How do you grip a surface where greasy side chains sit right beside charges of both signs? A binder has to cover leucine and proline while giving nearby carboxylates and arginines suitable partners. That is the problem posed by our target, a plasmid fertility inhibition factor family protein from Burkholderiaceae. Nothing here comes from an assay: every structure and every effect on binding is a model's prediction.

Here is the target: MAGMKCFIGTRVTNGNANDAMFRVSTIVGDAFMCVSSSNYHNESRAVVEVDCAQFLALWLRETASVESDLKRRVRDTWLTNERFHLATEGFSLGSDDPVPLAEVSCEFPSMGQAMSITPVQVEPSTIVGDRPRVTILDGVIRTVWLASHAAECFPVECNIHEADVLQAFAGFPGGRWMTVSELLEH

And here is our starting minibinder, 66 residues long: EIYRLFLRFKREYRRNRRSMSPEALRELAESFIEAMKEYAKEEGIPELMKKLGKNPELVIEVFRDY

A model of the two together, with the target as the first chain:
Amino acid sequence: MAGMKCFIGTRVTNGNANDAMFRVSTIVGDAFMCVSSSNYHNESRAVVEVDCAQFLALWLRETASVESDLKRRVRDTWLTNERFHLATEGFSLGSDDPVPLAEVSCEFPSMGQAMSITPVQVEPSTIVGDRPRVTILDGVIRTVWLASHAAECFPVECNIHEADVLQAFAGFPGGRWMTVSELLEH
Amino acid sequence: EIYRLFLRFKREYRRNRRSMSPEALRELAESFIEAMKEYAKEEGIPELMKKLGKNPELVIEVFRDY
Repeated sequence: MAGMKCFIGTRVTNGNANDAMFRVSTIVGDAFMCVSSSNYHNESRAVVEVDCAQFLALWLRETASVESDLKRRVRDTWLTNERFHLATEGFSLGSDDPVPLAEVSCEFPSMGQAMSITPVQVEPSTIVGDRPRVTILDGVIRTVWLASHAAECFPVECNIHEADVLQAFAGFPGGRWMTVSELLEH
Repeated sequence: EIYRLFLRFKREYRRNRRSMSPEALRELAESFIEAMKEYAKEEGIPELMKKLGKNPELVIEVFRDY
């Protein structure tokens, strides 16, 4: 698939294409993930294959000024070992039981706040803060698992209106995003 | 096997989570707990799964965190 590194095709259930399938390379082998059909949301749901390092930089930026506190929060998530174990076991089940994508949001900081604090503005196309913030809405444990197992590229789901920004700031180089509808038609 | 069951219910949660009412979400959690009873009769149930079997709200929390 041009523009996608992890996407490997669709899985048909009961005669219908229901899952877009992804293979993620990790230090412990391939991990299989999916995004599933939803009758009223497929065209508003986008998949971005992100560069892990760039994605983490956006996700963890809010606590960058307190780096030790940020590292402690990530470590504490991993140290809730019984829940992290769910990710380990889920990813060990193979392609017949793919793990769902994390769902994220990707937004620039408040425009009013940024303009009142920052130096004189630039054109609107370049004034929206220096970079967006990523919030993980669902799938923190899976994301930490992938990062801790050296996944350089992995897919995430976001709202279609945020896909261009997420792709631009954290998308895997040379890649592009697609809607769930587009992936299922492939 | 019990992790495979968990993952299947997690995928159902993700397929519908934006449209699920609180009642529907609780029903999904209770269905998972009911399905786990077949595995509770077998050896080696993980401690987390035992906790989930007693608390639908914890199932929902873990679905969200996973």

The binder's first helix runs from target L86 past P100 and offers basic side chains to target D97, E103, D138 and E157. Its third and fourth helices meet target E82 and R83, and its terminal Y66 nestles against target L86, A87, V99 and R142. This design begins as the current lead, and all mutations are in the binder.

We set F6L/F63I/R64A against the current lead, and its predicted binding is far inferior. In the lead, binder F6 rests on target L86, while F63 and R64, in the fourth helix, only graze target D138. The mutant cannot be placed reliably on the target. Losing two aromatic rings might weaken the interface or the binder's own core, but we cannot separate the three mutations.

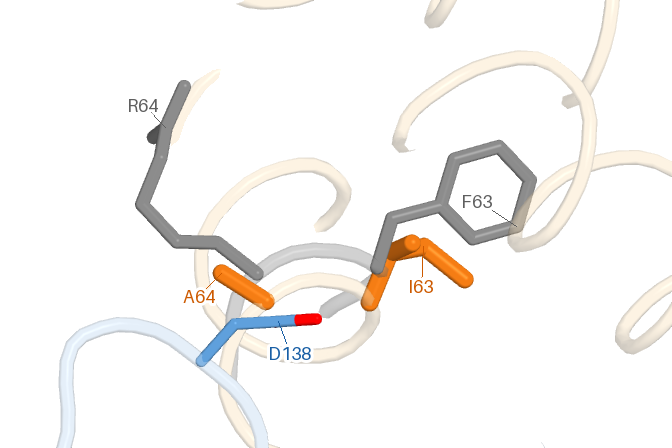
R64A and F63I are shown near target D138, with old side chains gray, new ones orange and target residues blue. Throughout, dashed lines are the polar contacts of just the one model drawn; the text follows the consensus of the predictions, so the two can differ.

Per the model, L58R/F63W/Y66F probably lowers affinity sharply. Binder L58 and F63 hardly reach the target, whereas Y66 both packs against it and hydrogen-bonds through its backbone to target R142. No dependable complex emerges. Phenylalanine keeps the ring and the backbone, so the new charge at 58 or the bulk at 63 may be the trouble.

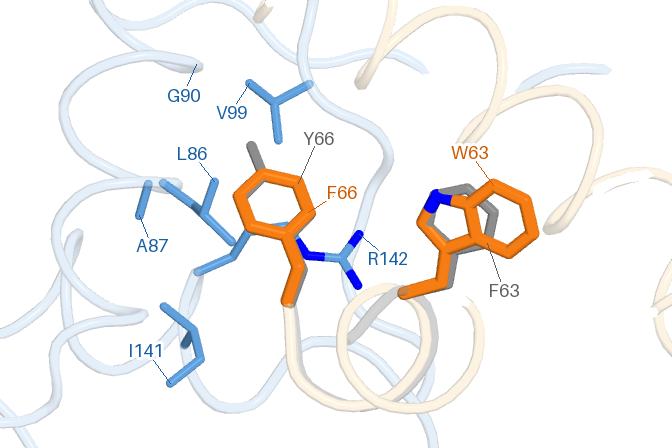
Y66F and F63W appear with target L86, A87, V99, I141 and R142.

If L7H/R8F/L58I were made, predicted binding would probably be badly compromised. Binder L7, in the first helix, lies against target D97 and V99, while R8 and L58 are peripheral. A polar imidazole may be a poor substitute for that leucine, though without a trustworthy bound structure this is only an inference.

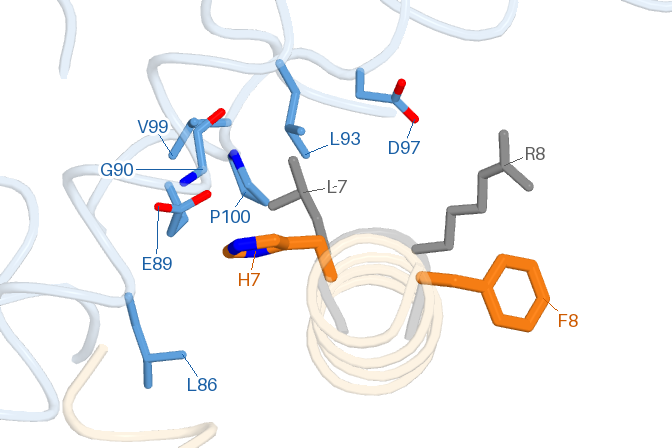
L7H and R8F are drawn among target L93, D97, V99 and P100.

It would seem that L7R/E43P/D65G leaves computed affinity much lower. The binder's L7 becomes long and charged, and D65 loses the carboxylate that pairs with target R83. Glycine could also loosen the fourth helix, and proline restricts a loop position with no steady target contact. Any of these might explain why the model finds no convincing arrangement.

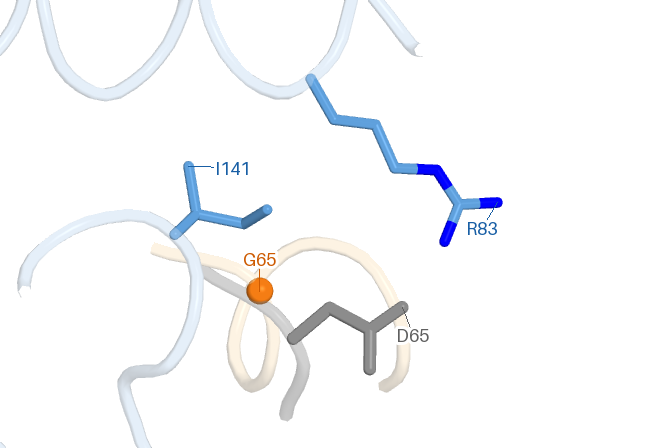
D65G is shown by target R83 and I141, with the mutant laid onto the lead's pose.

In silico, L7K/R15T/Y66Q should lower affinity greatly. Binder R15 merely brushes target residues 36 to 38, but L7 and Y66 both pack against target V99. Flexible polar side chains plausibly cover that nonpolar surface poorly, although the mutant's position is too uncertain for us to inspect.

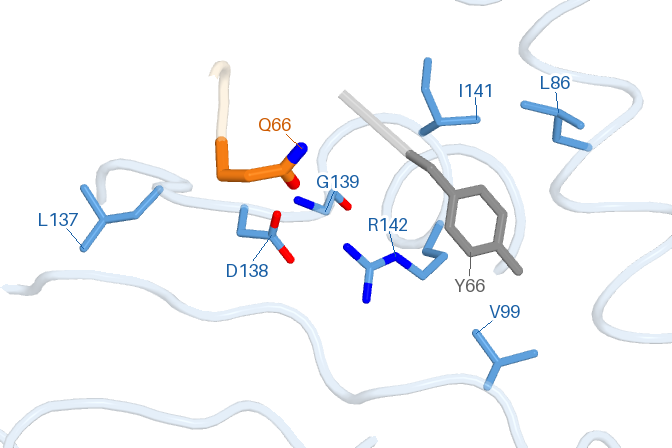
Y66Q, overlaid on the lead's pose, is drawn with target L86, V99, I141 and R142.

Compared with the current lead, still our starting design, R15A/D65E is predicted to be inferior. Binder E65 keeps the aspartate's salt bridge to target R83 and backbone hydrogen bond to I141, and adds packing on both. A15 is as marginal as the arginine was. However, binder Y66 loses its contact with target V99 and its backbone-to-backbone bond with R142, so a disturbed terminus may outweigh the gain.

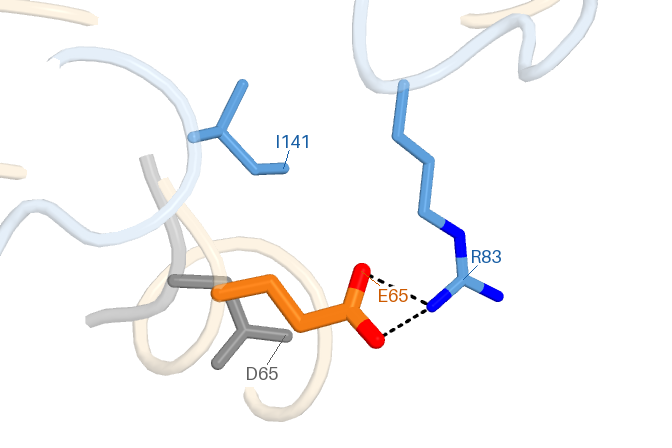
D65E sits beside target R83 and I141.

According to the model, K10Y/R11K probably boosts affinity. Binder K10 forms a salt bridge with target D138, but also sits near the positive R142. Tyrosine hydrogen-bonds to both and packs against target P100 and R142. Next door, K11 retains the arginine's contact with P100 and adds a hydrogen bond to the backbone of target P98. Relief of repulsion is an attractive explanation, though either mutation could contribute. We carry both forward in the current lead.

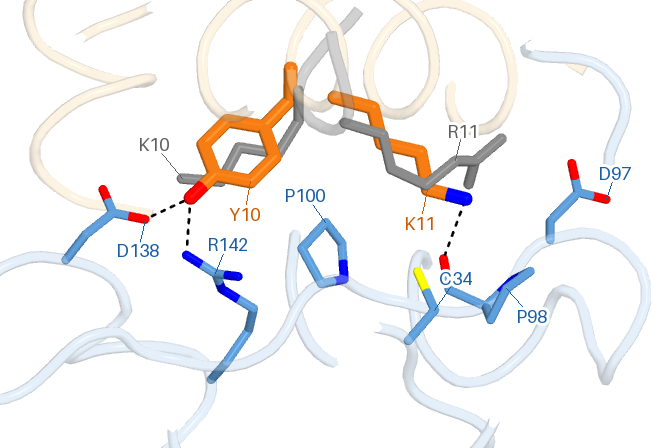
R11K and K10Y are shown with target P98, P100, D138 and R142.

Were we to make L48M/V62L/R64F, modelled binding would probably suffer severely. Binder L48, in the third helix, leans on target R83 and L86, whereas methionine only skims E82 and L86. L62 adds target L86 to the valine's contact with R83, and position 64 stays peripheral. Binder K51 also loses its salt bridge to target E82, and L7 its packing on target D97, suggesting a shift in how the helices sit.

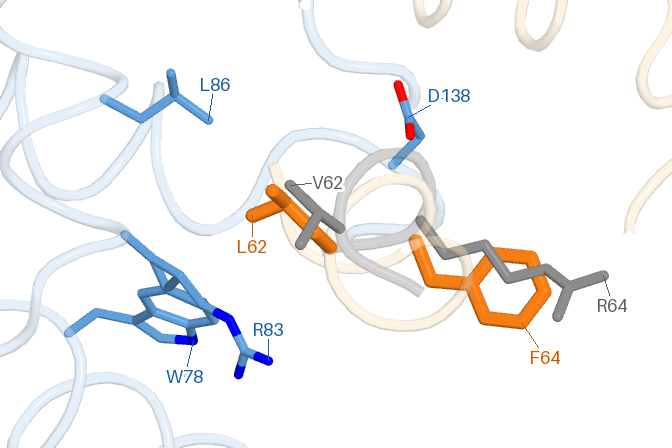
V62L and R64F appear with target W78, R83, L86 and D138.

L7Q/Y10D/M49I appears to leave predicted affinity far lower. No bound geometry is credible, so we reason from the lead. Aspartate removes the binder's Y10 ring from target P100 and R142 and would bring negative charge near target D138. Glutamine makes position 7 polar, while M49 has little target contact to lose.

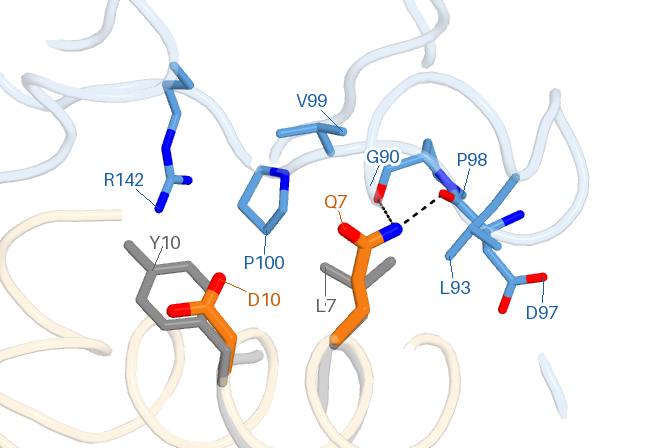
L7Q and Y10D are drawn with target D97, V99, P100 and R142.

By computation, Y3V/Y13R/F63L should reduce affinity substantially. Binder Y3 spans target L86 and E89, but the shorter valine reaches only E89. Position 13 loses a faint contact, and 63 remains marginal. The salt bridge from binder R18 to target E103 also goes, as does L7's packing on target D97, so uncovering L86 may be only part of the cost.

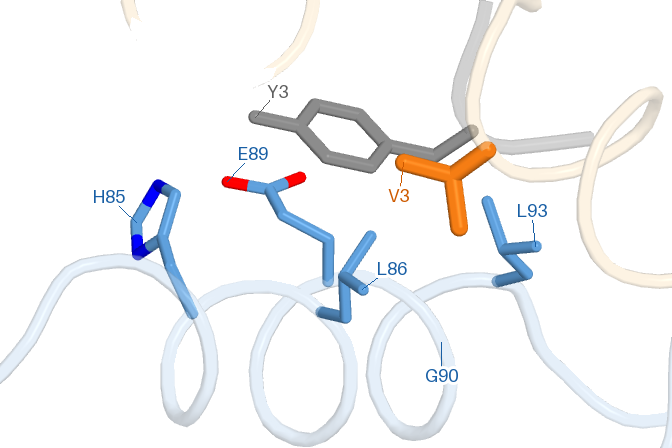
Y3V faces target H85, L86, E89 and L93.

Now set F6W/D65E/Y66F against the current lead, and its computed binding is superior. Binder W6 keeps a ring, now larger, on target L86. E65 preserves the salt bridge to target R83, packs against W78 and I141, and bonds backbone to backbone with I141. F66 retains the tyrosine's contacts and adds its own backbone bond to target I141, so the hydroxyl looks dispensable. This becomes the current lead. Notice that D65E and Y66F have each appeared in a losing mutant: a combination's result is no verdict on each member.

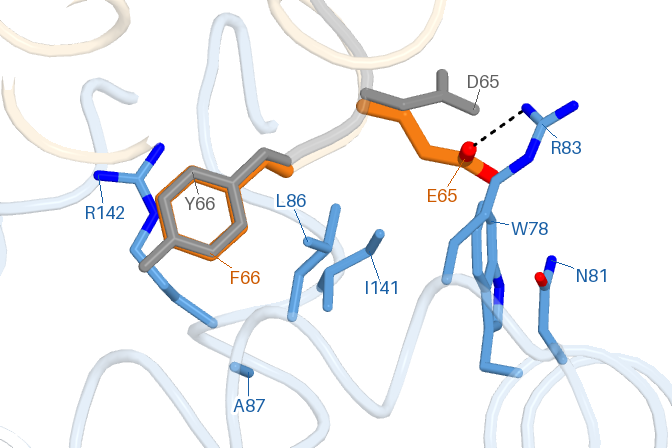
Y66F and D65E are shown among target W78, R83, L86, I141 and R142.

The model says Y10E/R17N/R64H probably cuts affinity steeply. Binder R17 gives up the charge that pairs with target E103, and glutamate replaces the Y10 ring beside target D138; position 64 is only a fringe contact. The complex is left unresolved. As with aspartate at 10, repulsion between acids is a reasonable suspicion.

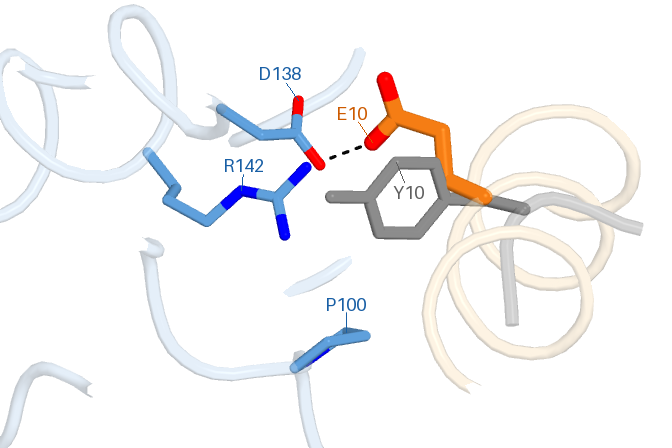
Y10E is drawn with target P100, D138 and R142.

If we made R18M/L58T/E61A, we would expect binding to be compromised. Binder R18 lies against target Y40 and pairs with E103, while binder E61 pairs with target R83. Neither methionine nor alanine holds a steady contact, and T58 stays at the margin like the leucine. The missing salt bridges offer the simplest explanation.

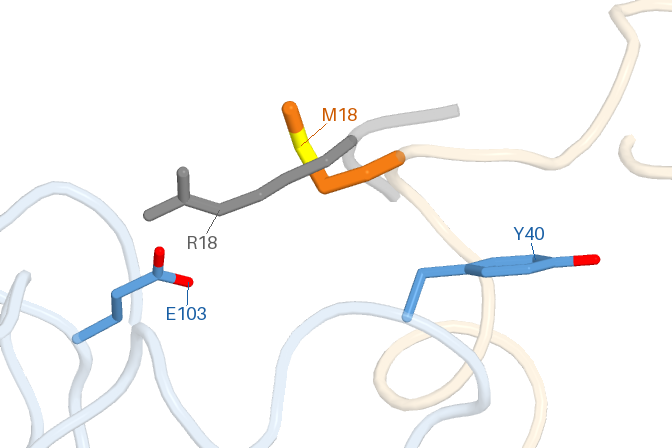
R18M appears beside target Y40 and E103.

It seems that W6M/R15T/R17Q leaves modelled affinity much lower. In the lead, these binder residues meet target L86, S38 and E103, respectively. The mutant sheds an aromatic ring and two positive charges, and the model cannot settle where it sits. Both packing and charge pairing may suffer.

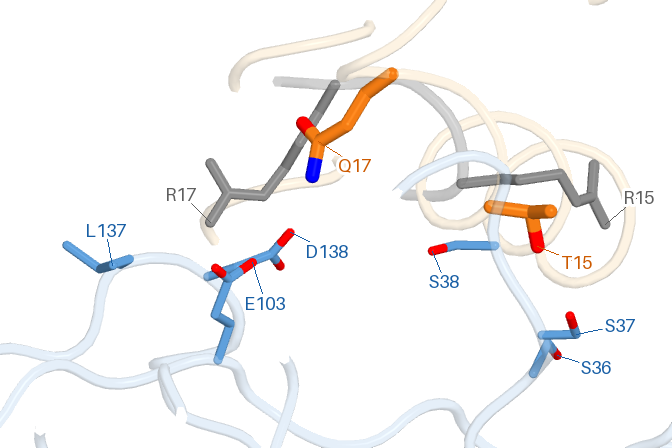
R15T and R17Q are shown near target S38, E103 and D138.

In silico, L7V/F66M should weaken binding drastically. Binder L7 rests on target D97, and F66 on target L86, A87 and R142. Both replacements are hydrophobic, yet no reliable complex results. Shape presumably matters: valine is shorter and less comfortable in a helix, and methionine lacks a flat ring.

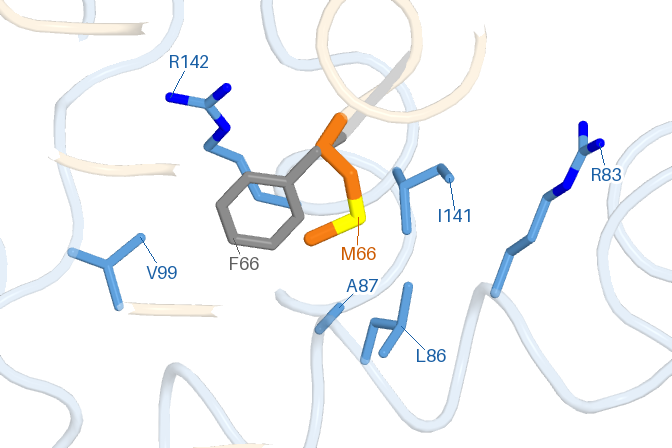
F66M is surrounded by target L86, A87, V99, I141 and R142.

Against the current lead, R14S/E65D comes out inferior in predicted binding. Binder R14 forms salt bridges with target D138 and E157 and a hydrogen bond to the L101 backbone; serine scarcely reaches target P100. D65 still pairs with target R83 but loses the W78 packing and the I141 backbone bond. Reach may matter at both positions, even though R14 lies close to the like charge of target R142.

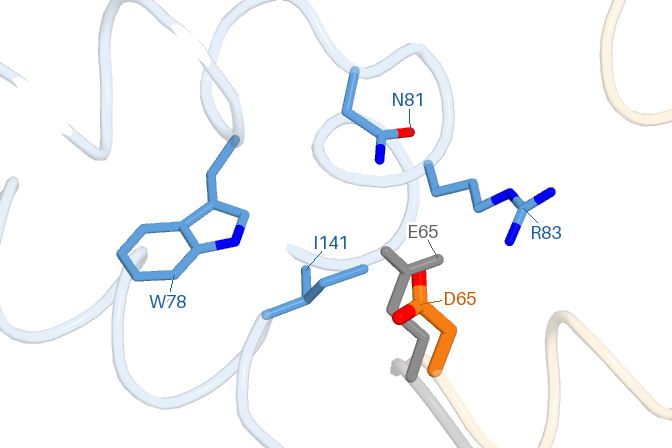
E65D is drawn with target W78, R83 and I141.

Per the model, E43N/L48I/R64K probably raises affinity. The local contacts do not explain why. Binder position 43 still has no steady contact, K64 remains peripheral, and I48 keeps only target E82 where leucine also met R83 and L86. Farther away, binder R17 gains packing and a salt bridge with target D138, and S19 a hydrogen bond to target N39, so the benefit may be indirect. All three mutations are kept.

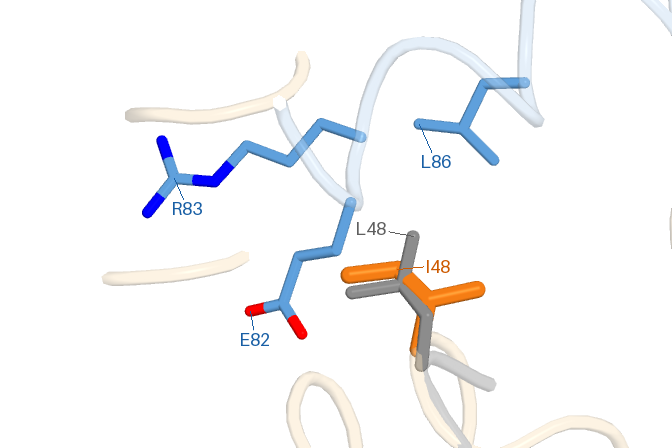
L48I is shown with target E82, R83 and L86.

That mutant is our best design overall. It carries F6W/K10Y/R11K/E43N/L48I/R64K/D65E/Y66F, has a confidently modelled interface, and is predicted to bind far better than the start.

Its sequence is: EIYRLWLRFYKEYRRNRRSMSPEALRELAESFIEAMKEYAKENGIPEIMKKLGKNPELVIEVFKEF

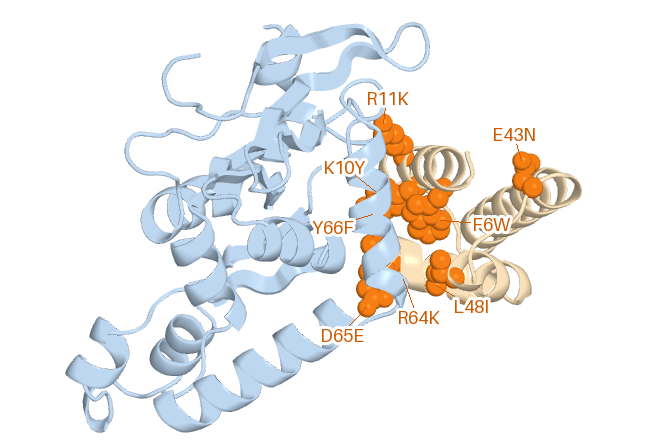
The whole final complex has the target in pale blue and the binder in pale orange, with side chains that differ from the start as orange spheres.

So what does this target want? The predictions favor aromatic rings at binder positions 3, 6 and 66 around target L86, with leucine at 7. They favor tyrosine at 10, neutral and able to hydrogen-bond to both target D138 and R142, together with lysine at 11. They favor matched charges: binder arginines at 4, 14, 17 and 18 for target D97, E103, D138 and E157, lysine at 51 for target E82, and glutamates at 61 and 65 for target R83. The binder's terminal backbone is best left free to bond with target I141 and R142.

The predictions disfavor acids at 10, polar or shorter residues at 7, the loss of those rings, and side chains too short or too neutral to keep the salt bridges. Since every mutant combines several mutations, take each of these preferences as an inference from combinations.